# Mutating a minibinder against a CinA C-terminal domain-containing protein

Target, a CinA C-terminal domain-containing protein from Bacillota: MAEKTVEQRCYEALKARGVTFAAAESCTGGLIAKRITDVPGASGVFMGGIVSYTNIVKHRVLGVPADMLEEYGAVSAPVARAMAEGAREATTADCAVSVTGVAGPDRDERGNPVGTVFIGFSSPKETIAERFDFGAASREEIRGEAADEAFKLLEEKLKEA

Starting binder, 63 residues: MSLTKEEAREILEINAAALKAVKSRIRRLFRSSGADEEDIERAFREYKALFRLNRALFRIIDQ

Here is the predicted structure of the unmutated complex.
């Protein structure tokens, strides 16, 4: 019995419930979109992803308020929530995840340490964000862990639905 | 205009059904050969309005 990946489990849950999802990525650079699309048949559940790597794209494409970006910075719970909600609106997906954080090798301009990541989830019933601290790990490790936690959060929310 | 939580819940049910319907209509338009651009644009305007109303109603209920 081969162990399924977290993205395979998310695909099965989305398909079983007839739920579509989208991703709003920043530090993960498209890794969430890549991993879900590795699953055959993903086009039946995945509406698409937005890589909002800059604040301009967060604002113009995902609708994150400019004053929110100024007040809290991109690596924050309010911005992660707004990114996830914005991805739902932009793609028509039933739910969305978001990731914004510091993958390194340096702190961001606000001094957030490497490994600080906020992961959001949004559905018609709730919009939340969780903070993760992955510590002093490599850029690739932080991005991979962030994608893993985004899929785990999605899986948890699908079980609650 | 001020809505009670109870009024918001009632409107939310109607709005949620309308939102589901317009999403289905958008998907059908994109499966259709030669769908009219005006029909597509109108569907997305309706979707955007319903989405924003859904969000506003949830904020009232969660106060």
């Amino acid at each position: 019995m081969a162990e399924k990946t977290v993205e395979q489990r998310c695909y099965e849950a989305l398909k079983a419930r007839g739920v579509t999802f989208a991703a709003a990525e920043s530090c993960t650079g498209g890794l969430i979109a890549k991993r879900i699309t590795d699953v055959p048949g993903a086009s039946g559940v995945f509406m698409g992803g937005i890589v909002s790597y800059t604040n301009i794209v967060k604002h113009r494409v995902l609708g994150v308020p400019a004053d929110m970006l100024e007040e809290y910075g991109a690596v924050s719970a309010p911005v992660a929530r707004a990114m996830a909600e914005g991805a739902r609106e932009a793609t028509t997906a039933d739910c969305a995840v978001s990731v914004t954080g510091v993958a390194g090798p340096d702190r961001d301009e606000r001094g957030n340490p490497v490994g600080t990541v906020f992961i959001g989830f949004s559905s018609p019933k709730e919009t939340i964000a969780e903070r993760f601290d992955f510590g002093a790990a490599s850029r690739e490790e932080i991005r991979g862990e962030a994608a893993d936690e985004a899929f785990k959060l999605l899986e948890e929310k699908l079980k609650e639905a | 205009m001020s809505l009670t939580k109870e009024e918001a819940r009632e409107i939310l049910e109607i709005n949620a059904a309308a939102l589901k319907a317009v999403k289905s209509r958008i998907r059908r338009l994109f499966r259709s050969s030669g769908a009219d651009e005006e029909d597509i644009e109108r569907a997305f305007r309706e979707y955007k309005a319903l989405f924003r109303l859904n969000r506003a109603l949830f904020r009232i209920i969660d106060q």

The target site combines a helix bearing Glu85, Arg88 and Glu89 with loops bearing Met47, Thr92, Asp94, Pro124 and Lys125. The binder's first helix presents Lys23 and Arg27, and its second presents Tyr47, Phe51, Arg52, Arg55 and Phe58. Every structure and outcome here comes from computational prediction, not from experiment.

Each step mutates the best design so far, called the incumbent, and is compared with it. Mutations always refer to the binder.

## Step 1: p.Phe51Tyr/p.Arg59Tyr

Following p.Phe51Tyr/p.Arg59Tyr, the binder is predicted to bind more weakly. On the second helix, Phe51 lies against target Glu85, Arg88 and Glu89, while Arg59 only grazes Glu85. The mutant cannot be placed reliably, so neither the added hydroxyl nor the lost charge can be singled out. The starting design remains the incumbent.

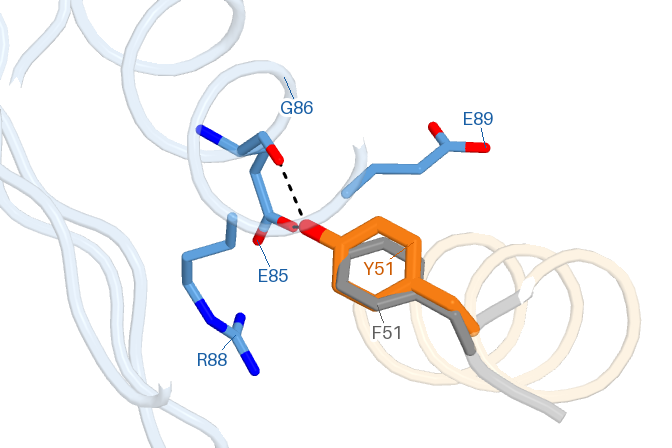
Mutation p.Phe51Tyr near target Glu85, Arg88 and Glu89, with the old side chain in gray, the new one in orange and target residues in blue. Each close-up shows one of several predicted models, with close polar atoms joined by dashes; a bond that most other predictions lack is treated as absent in the text.

## Step 2: p.Phe51Asp

Relative to the incumbent, p.Phe51Asp greatly weakens the predicted association. No dependable pose emerges. Aspartate probably removes the nonpolar cover over the stems of target Glu85, Arg88 and Glu89 while placing negative charge beside two glutamates. Phe51 stays.

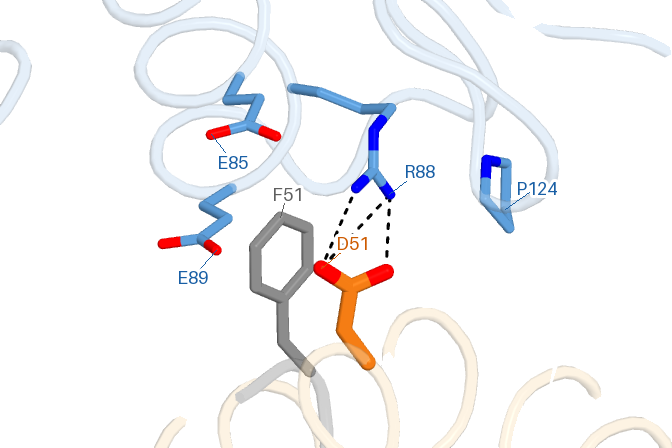
Mutation p.Phe51Asp with target Glu85, Arg88, Glu89 and Pro124.

## Step 3: p.Phe44Leu/p.Lys48Arg

The predicted effect of p.Phe44Leu/p.Lys48Arg is a decrease in binding. Both positions sit on the second helix, where Phe44 just brushes target Thr92 and Lys48 just reaches Glu89. These marginal contacts do not explain the loss, and the mutant's placement is uncertain. The pair is discarded.

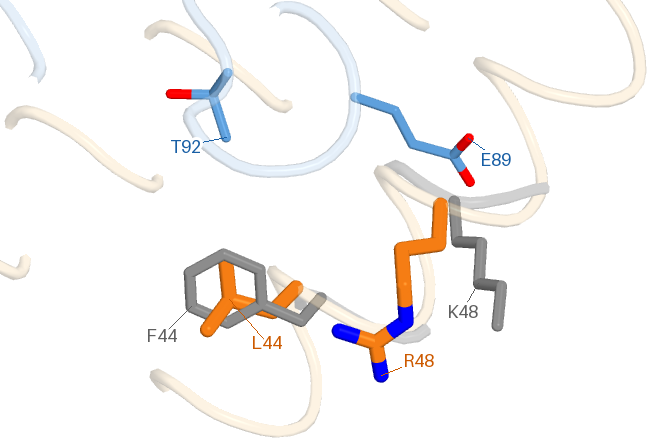
Mutations p.Phe44Leu/p.Lys48Arg with target Glu89 and Thr92.

## Step 4: p.Arg55His

In this binder, p.Arg55His reduces predicted binding. Arg55 rests on target Glu85 and forms a salt bridge with Glu89. Histidine is shorter and mostly uncharged, so this design may miss that bridge, although no trustworthy pose is available to check. Arg55 stays.

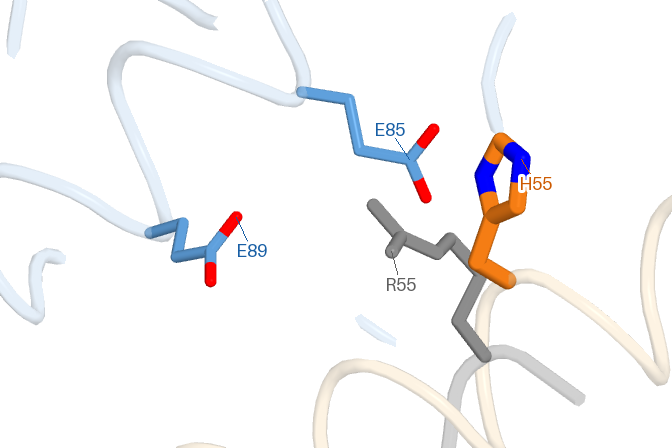
Mutation p.Arg55His with target Glu85 and Glu89.

## Step 5: p.Phe51Ile

Under p.Phe51Ile, predicted binding is far worse. The mutant has no reliable pose, but the result suggests that hydrophobicity alone is insufficient here. Isoleucine is short and branches near the backbone, and probably cannot spread across target Glu85, Arg88 and Glu89 as the ring does. It is discarded.

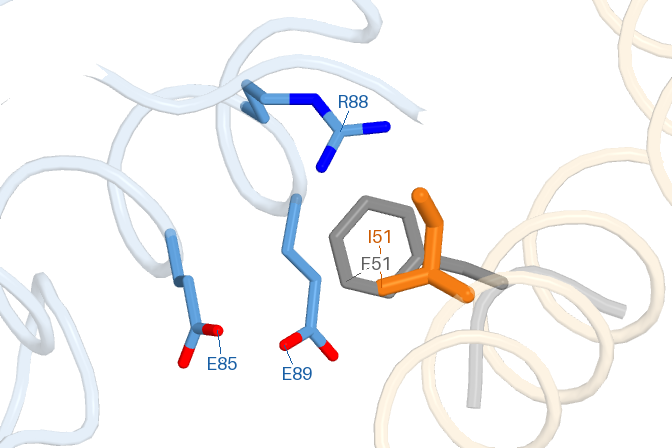
Mutation p.Phe51Ile with target Glu85, Arg88 and Glu89.

## Step 6: p.Lys23Arg

Following p.Lys23Arg, the binder is predicted to bind more strongly. Lys23, on the first helix, contacts target Thr92 and forms a salt bridge with Asp94. Arginine keeps both interactions and also packs against Asp94, plausibly through its broader guanidinium group.

Elsewhere, binder Leu12 and Glu13 reach target Lys125, the latter through a salt bridge. Binder Arg27 loses a hydrogen bond to Thr92, and Arg52 loses its bridge to Glu89. The mutant becomes the incumbent.

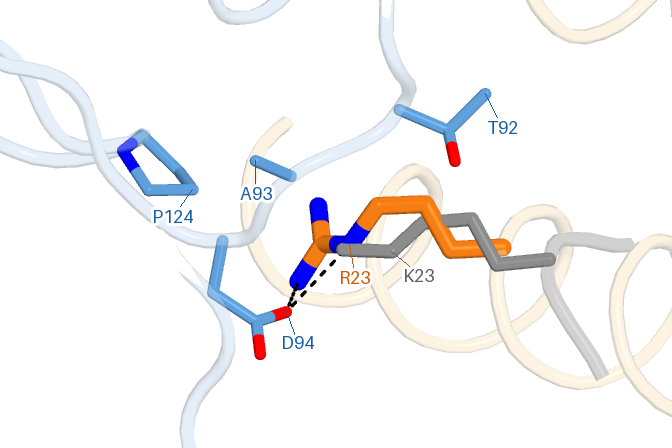
Mutation p.Lys23Arg with target Thr92, Ala93, Asp94 and Pro124.

## Step 7: p.Leu12Ser/p.Tyr47Asn

Relative to the incumbent, p.Leu12Ser/p.Tyr47Asn sharply weakens the predicted association. Leu12 on the first helix touches target Lys125. Tyr47 on the second covers Glu89 and Thr92 and hydrogen-bonds to the backbone of Arg88 and Glu89. Both replacements are smaller and more polar, so lost packing is a plausible cause, but the pose is uncertain and neither is tested alone. Both are discarded.

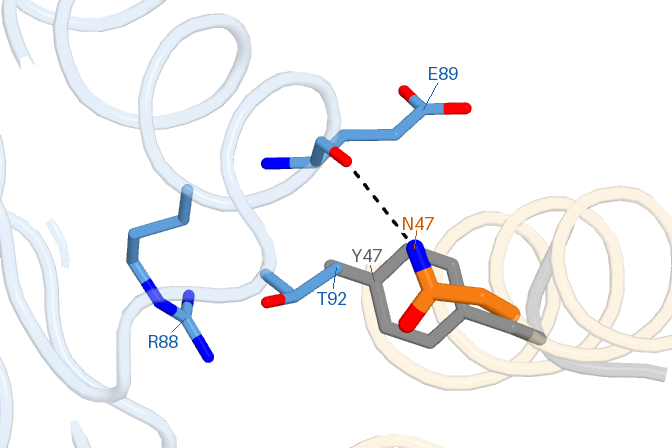
Mutation p.Tyr47Asn with target Arg88, Glu89 and Thr92.

## Step 8: p.Ala16Val/p.Phe58Leu

The predicted effect of p.Ala16Val/p.Phe58Leu is an increase in binding. Ala16, on the first helix, touches target Pro124 and Lys125, whereas valine contacts only Pro124. On the second helix, Phe58 spans Glu85, Lys125, Glu126 and Thr127, whereas leucine settles against Pro124, Lys125 and Glu126.

Binder Asn54 also gains contact with Pro124, and Arg27 with target Met47, while Leu12 and Glu13 leave Lys125. Aliphatic groups may fit well around the nonpolar proline ring, though the credit belongs to the pair. This design becomes the incumbent.

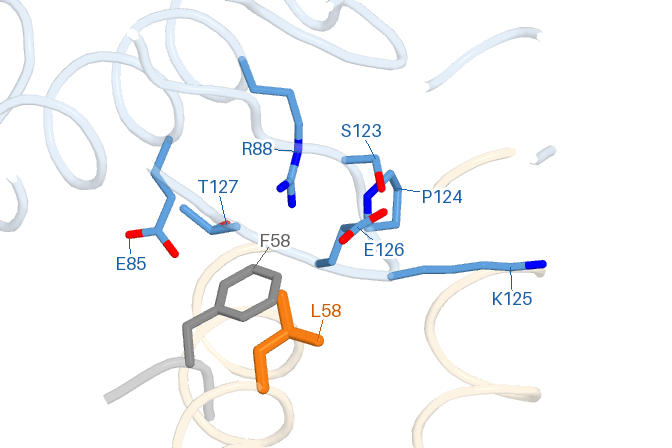
Mutation p.Phe58Leu with target Glu85 and the stretch from Ser123 to Thr127.

## Step 9: p.Phe51Tyr/p.Arg59Lys

In this binder, p.Phe51Tyr/p.Arg59Lys greatly reduces predicted binding. Tyr51 retains the packing on target Arg88 and Glu89 and adds a hydrogen bond to the Glu85 backbone. Lys59 lacks even arginine's faint contact with Glu85.

Meanwhile, binder Arg27 loses target Met47 and the Thr92 backbone, and Arg55 loses its bridge to Glu89. Accommodating the hydroxyl may shift the binder at the expense of other contacts. That would fit step 1, but position 59 changes in both steps. The incumbent stands.

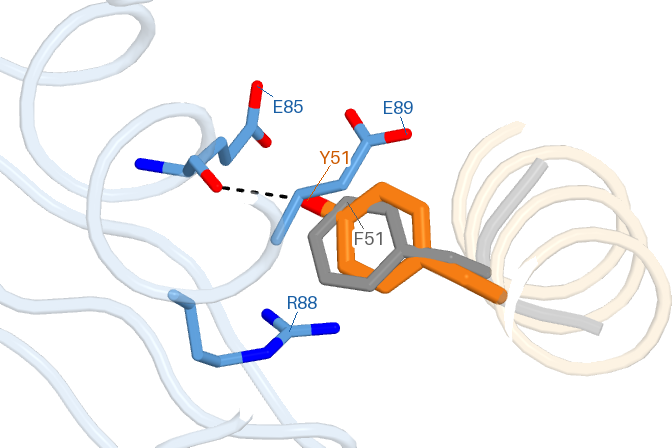
Mutation p.Phe51Tyr with target Glu85, Arg88 and Glu89.

## Step 10: p.Arg23Asn/p.Tyr47His

Under p.Arg23Asn/p.Tyr47His, predicted binding is better. Asn23 gives up arginine's salt bridge and packing with target Asp94, but hydrogen-bonds to both Asp94 and the Thr92 backbone while still resting on Thr92. His47 loses tyrosine's bond to the Arg88 backbone yet keeps a ring against Glu89 and Thr92.

Binder Arg27 releases the Thr92 backbone, but Leu19 now reaches target Pro124, and Lys20 contacts Asp94 and bonds to the Gly18 backbone. The shorter pair may let the first helix sit more snugly. Both mutations enter the new incumbent.

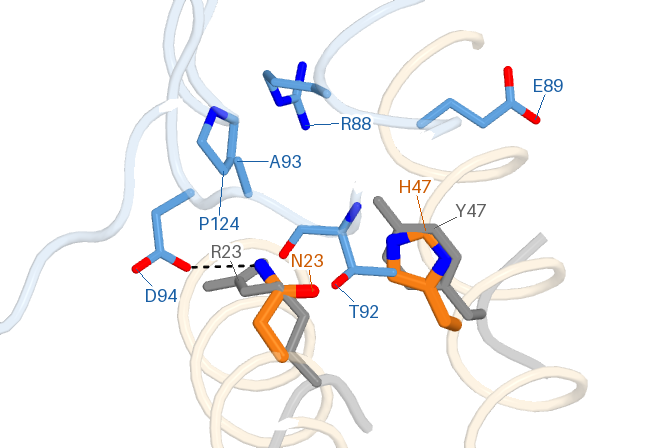
Mutations p.Arg23Asn/p.Tyr47His with target Arg88, Glu89, Thr92 and Asp94.

## Step 11: p.Arg31Gln

Following p.Arg31Gln, the binder is predicted to bind about as strongly as before. Neither side chain at this first-helix position makes persistent contact with the target, which probably explains why the charge is dispensable. The incumbent keeps Arg31.

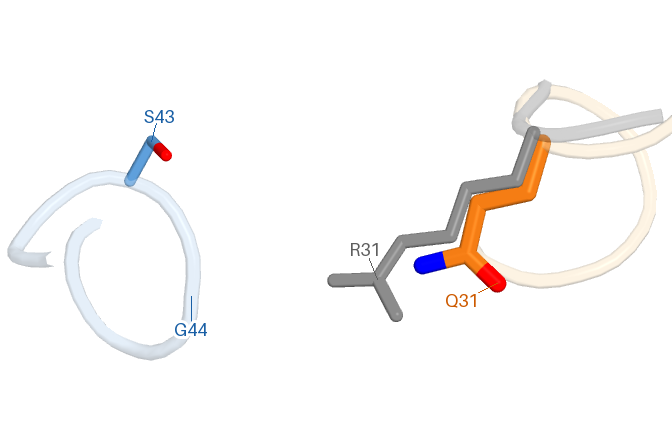
Mutation p.Arg31Gln with target Ser43 and Gly44.

## Step 12: p.Arg55Lys

Relative to the incumbent, p.Arg55Lys leaves the predicted association essentially unaltered. Lysine reproduces both the packing on target Glu85 and the salt bridge to Glu89, so either long, positive side chain appears to serve. With no gain, Arg55 stays.

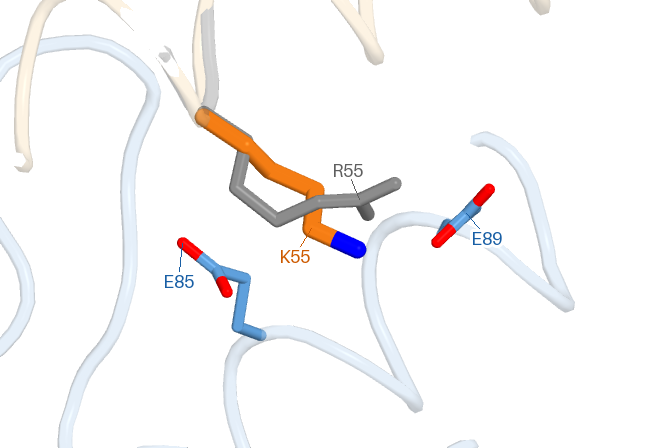
Mutation p.Arg55Lys with target Glu85 and Glu89.

## Step 13: p.Arg31Ser

The predicted effect of p.Arg31Ser on binding is negligible. Serine, like arginine and glutamine, has no lasting target partner here, suggesting that size matters as little as charge. The incumbent is unchanged.

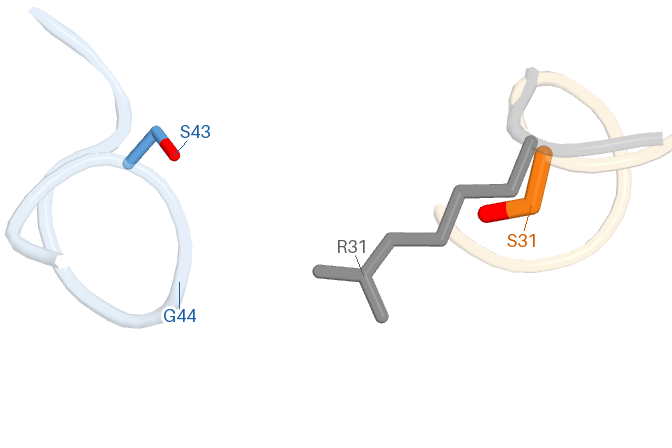
Mutation p.Arg31Ser with target Ser43 and Gly44.

## Step 14: p.Lys20Arg/p.Phe51Met

In this binder, p.Lys20Arg/p.Phe51Met does not appreciably alter predicted binding. Arg20 loses lysine's contacts with target Gly18 and Asp94 and lies near the similarly charged Lys125. Met51 covers Arg88 and Glu89 but not Glu85, and binder Leu58 leaves Lys125.

The contacts do not explain why these losses cost so little. Methionine, longer and more flexible than isoleucine, may stand in for much of the ring. Neither mutation is carried forward.

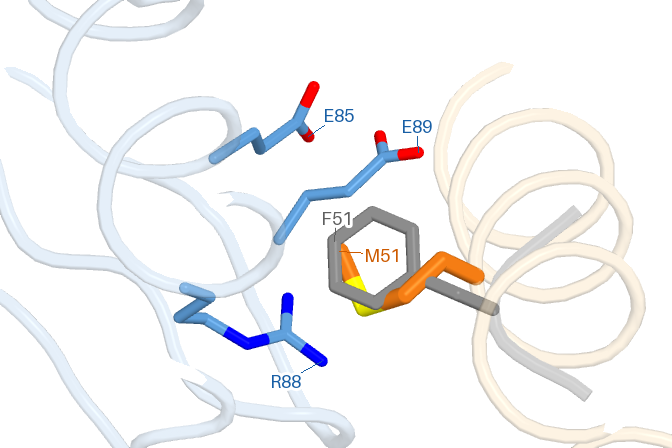
Mutation p.Phe51Met with target Glu85, Arg88 and Glu89.

## Step 15: p.Asn23Tyr/p.Arg55Tyr

Under p.Asn23Tyr/p.Arg55Tyr, predicted binding is much worse. Tyr23 lies against target Thr92 and Asp94 without asparagine's hydrogen bonds, and Tyr55 touches Glu85 without bridging to Glu89.

Binder Lys20 loses Gly18 and Asp94, and Arg27 loses target Met47. New salt bridges from binder Arg27 to Asp94 and from Arg59 to Glu85 evidently fail to compensate. The bulky rings may displace polar interactions, though their separate effects are unknown. Both are discarded.

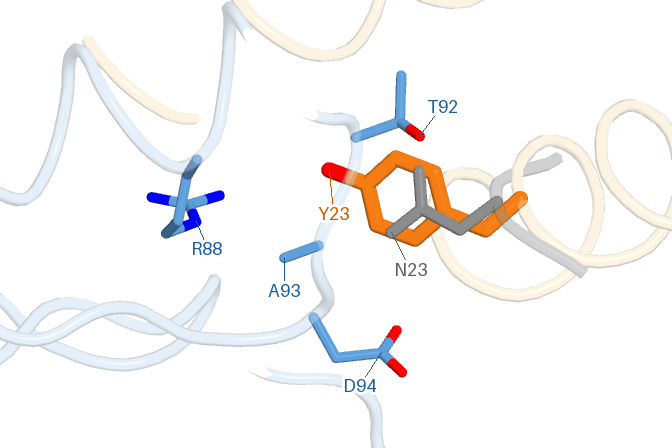
Mutation p.Asn23Tyr with target Arg88, Thr92, Ala93 and Asp94.

## Step 16: p.Arg55His/p.Arg59Tyr

Following p.Arg55His/p.Arg59Tyr, the binder is predicted to bind about as well as before. His55 loses the bridge to target Glu89 but stays against Glu85 and hydrogen-bonds to it. Neither residue at position 59 holds a target contact.

Histidine alone lowers predicted binding in step 4, so its effect appears to depend on context. The remodelled interface may rely less on the bridge, although a contribution from Tyr59 cannot be excluded. The incumbent stands.

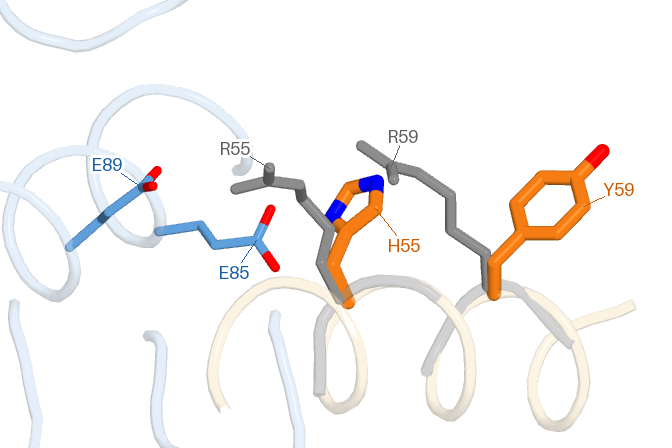
Mutations p.Arg55His/p.Arg59Tyr with target Glu85 and Glu89.

## The resulting design

The best design comes from step 10 and carries p.Ala16Val/p.Lys23Asn/p.Tyr47His/p.Phe58Leu. Its interface is confidently modelled, and its predicted binding is far better than that of the starting design.

Final binder: MSLTKEEAREILEINVAALKAVNSRIRRLFRSSGADEEDIERAFREHKALFRLNRALLRIIDQ

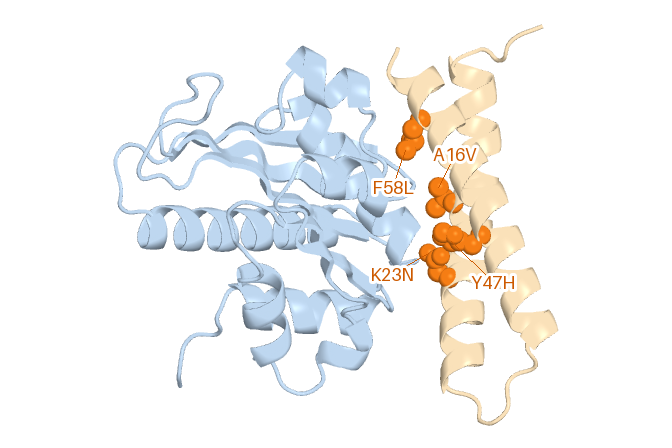
The final complex, with the target in pale blue, the binder in pale orange and side chains that differ from the start as orange spheres.

## What this target wants

Along the target helix, the predictions favor broad nonpolar cover of Glu85, Arg88 and Glu89 by binder Phe51, with methionine tolerated in one paired mutation. Beside it, arginine or lysine at position 55 bridges to Glu89, while histidine is acceptable only in some contexts.

At target Thr92 and Asp94, they favor a compact hydrogen-bonding Asn23 together with a small ring, His47. Binder Ile26 and Phe44 add packing on Thr92, Lys20 links Asp94 with the Gly18 backbone, and Arg27 lies against target Thr20 and Met47.

Around target Pro124, Lys125 and Glu126, they favor the aliphatic binder residues Val16, Leu19 and Leu58. Binder Asn54 connects this patch to the target helix by hydrogen-bonding to the Pro124 backbone and to Arg88.

The predictions disfavor aspartate or isoleucine at position 51, and both pairs containing Tyr51. They also argue against combining Ser12 with Asn47, Leu44 with Arg48, or tyrosines at 23 and 55. Position 31 tolerates both replacements tried and offers no predicted gain.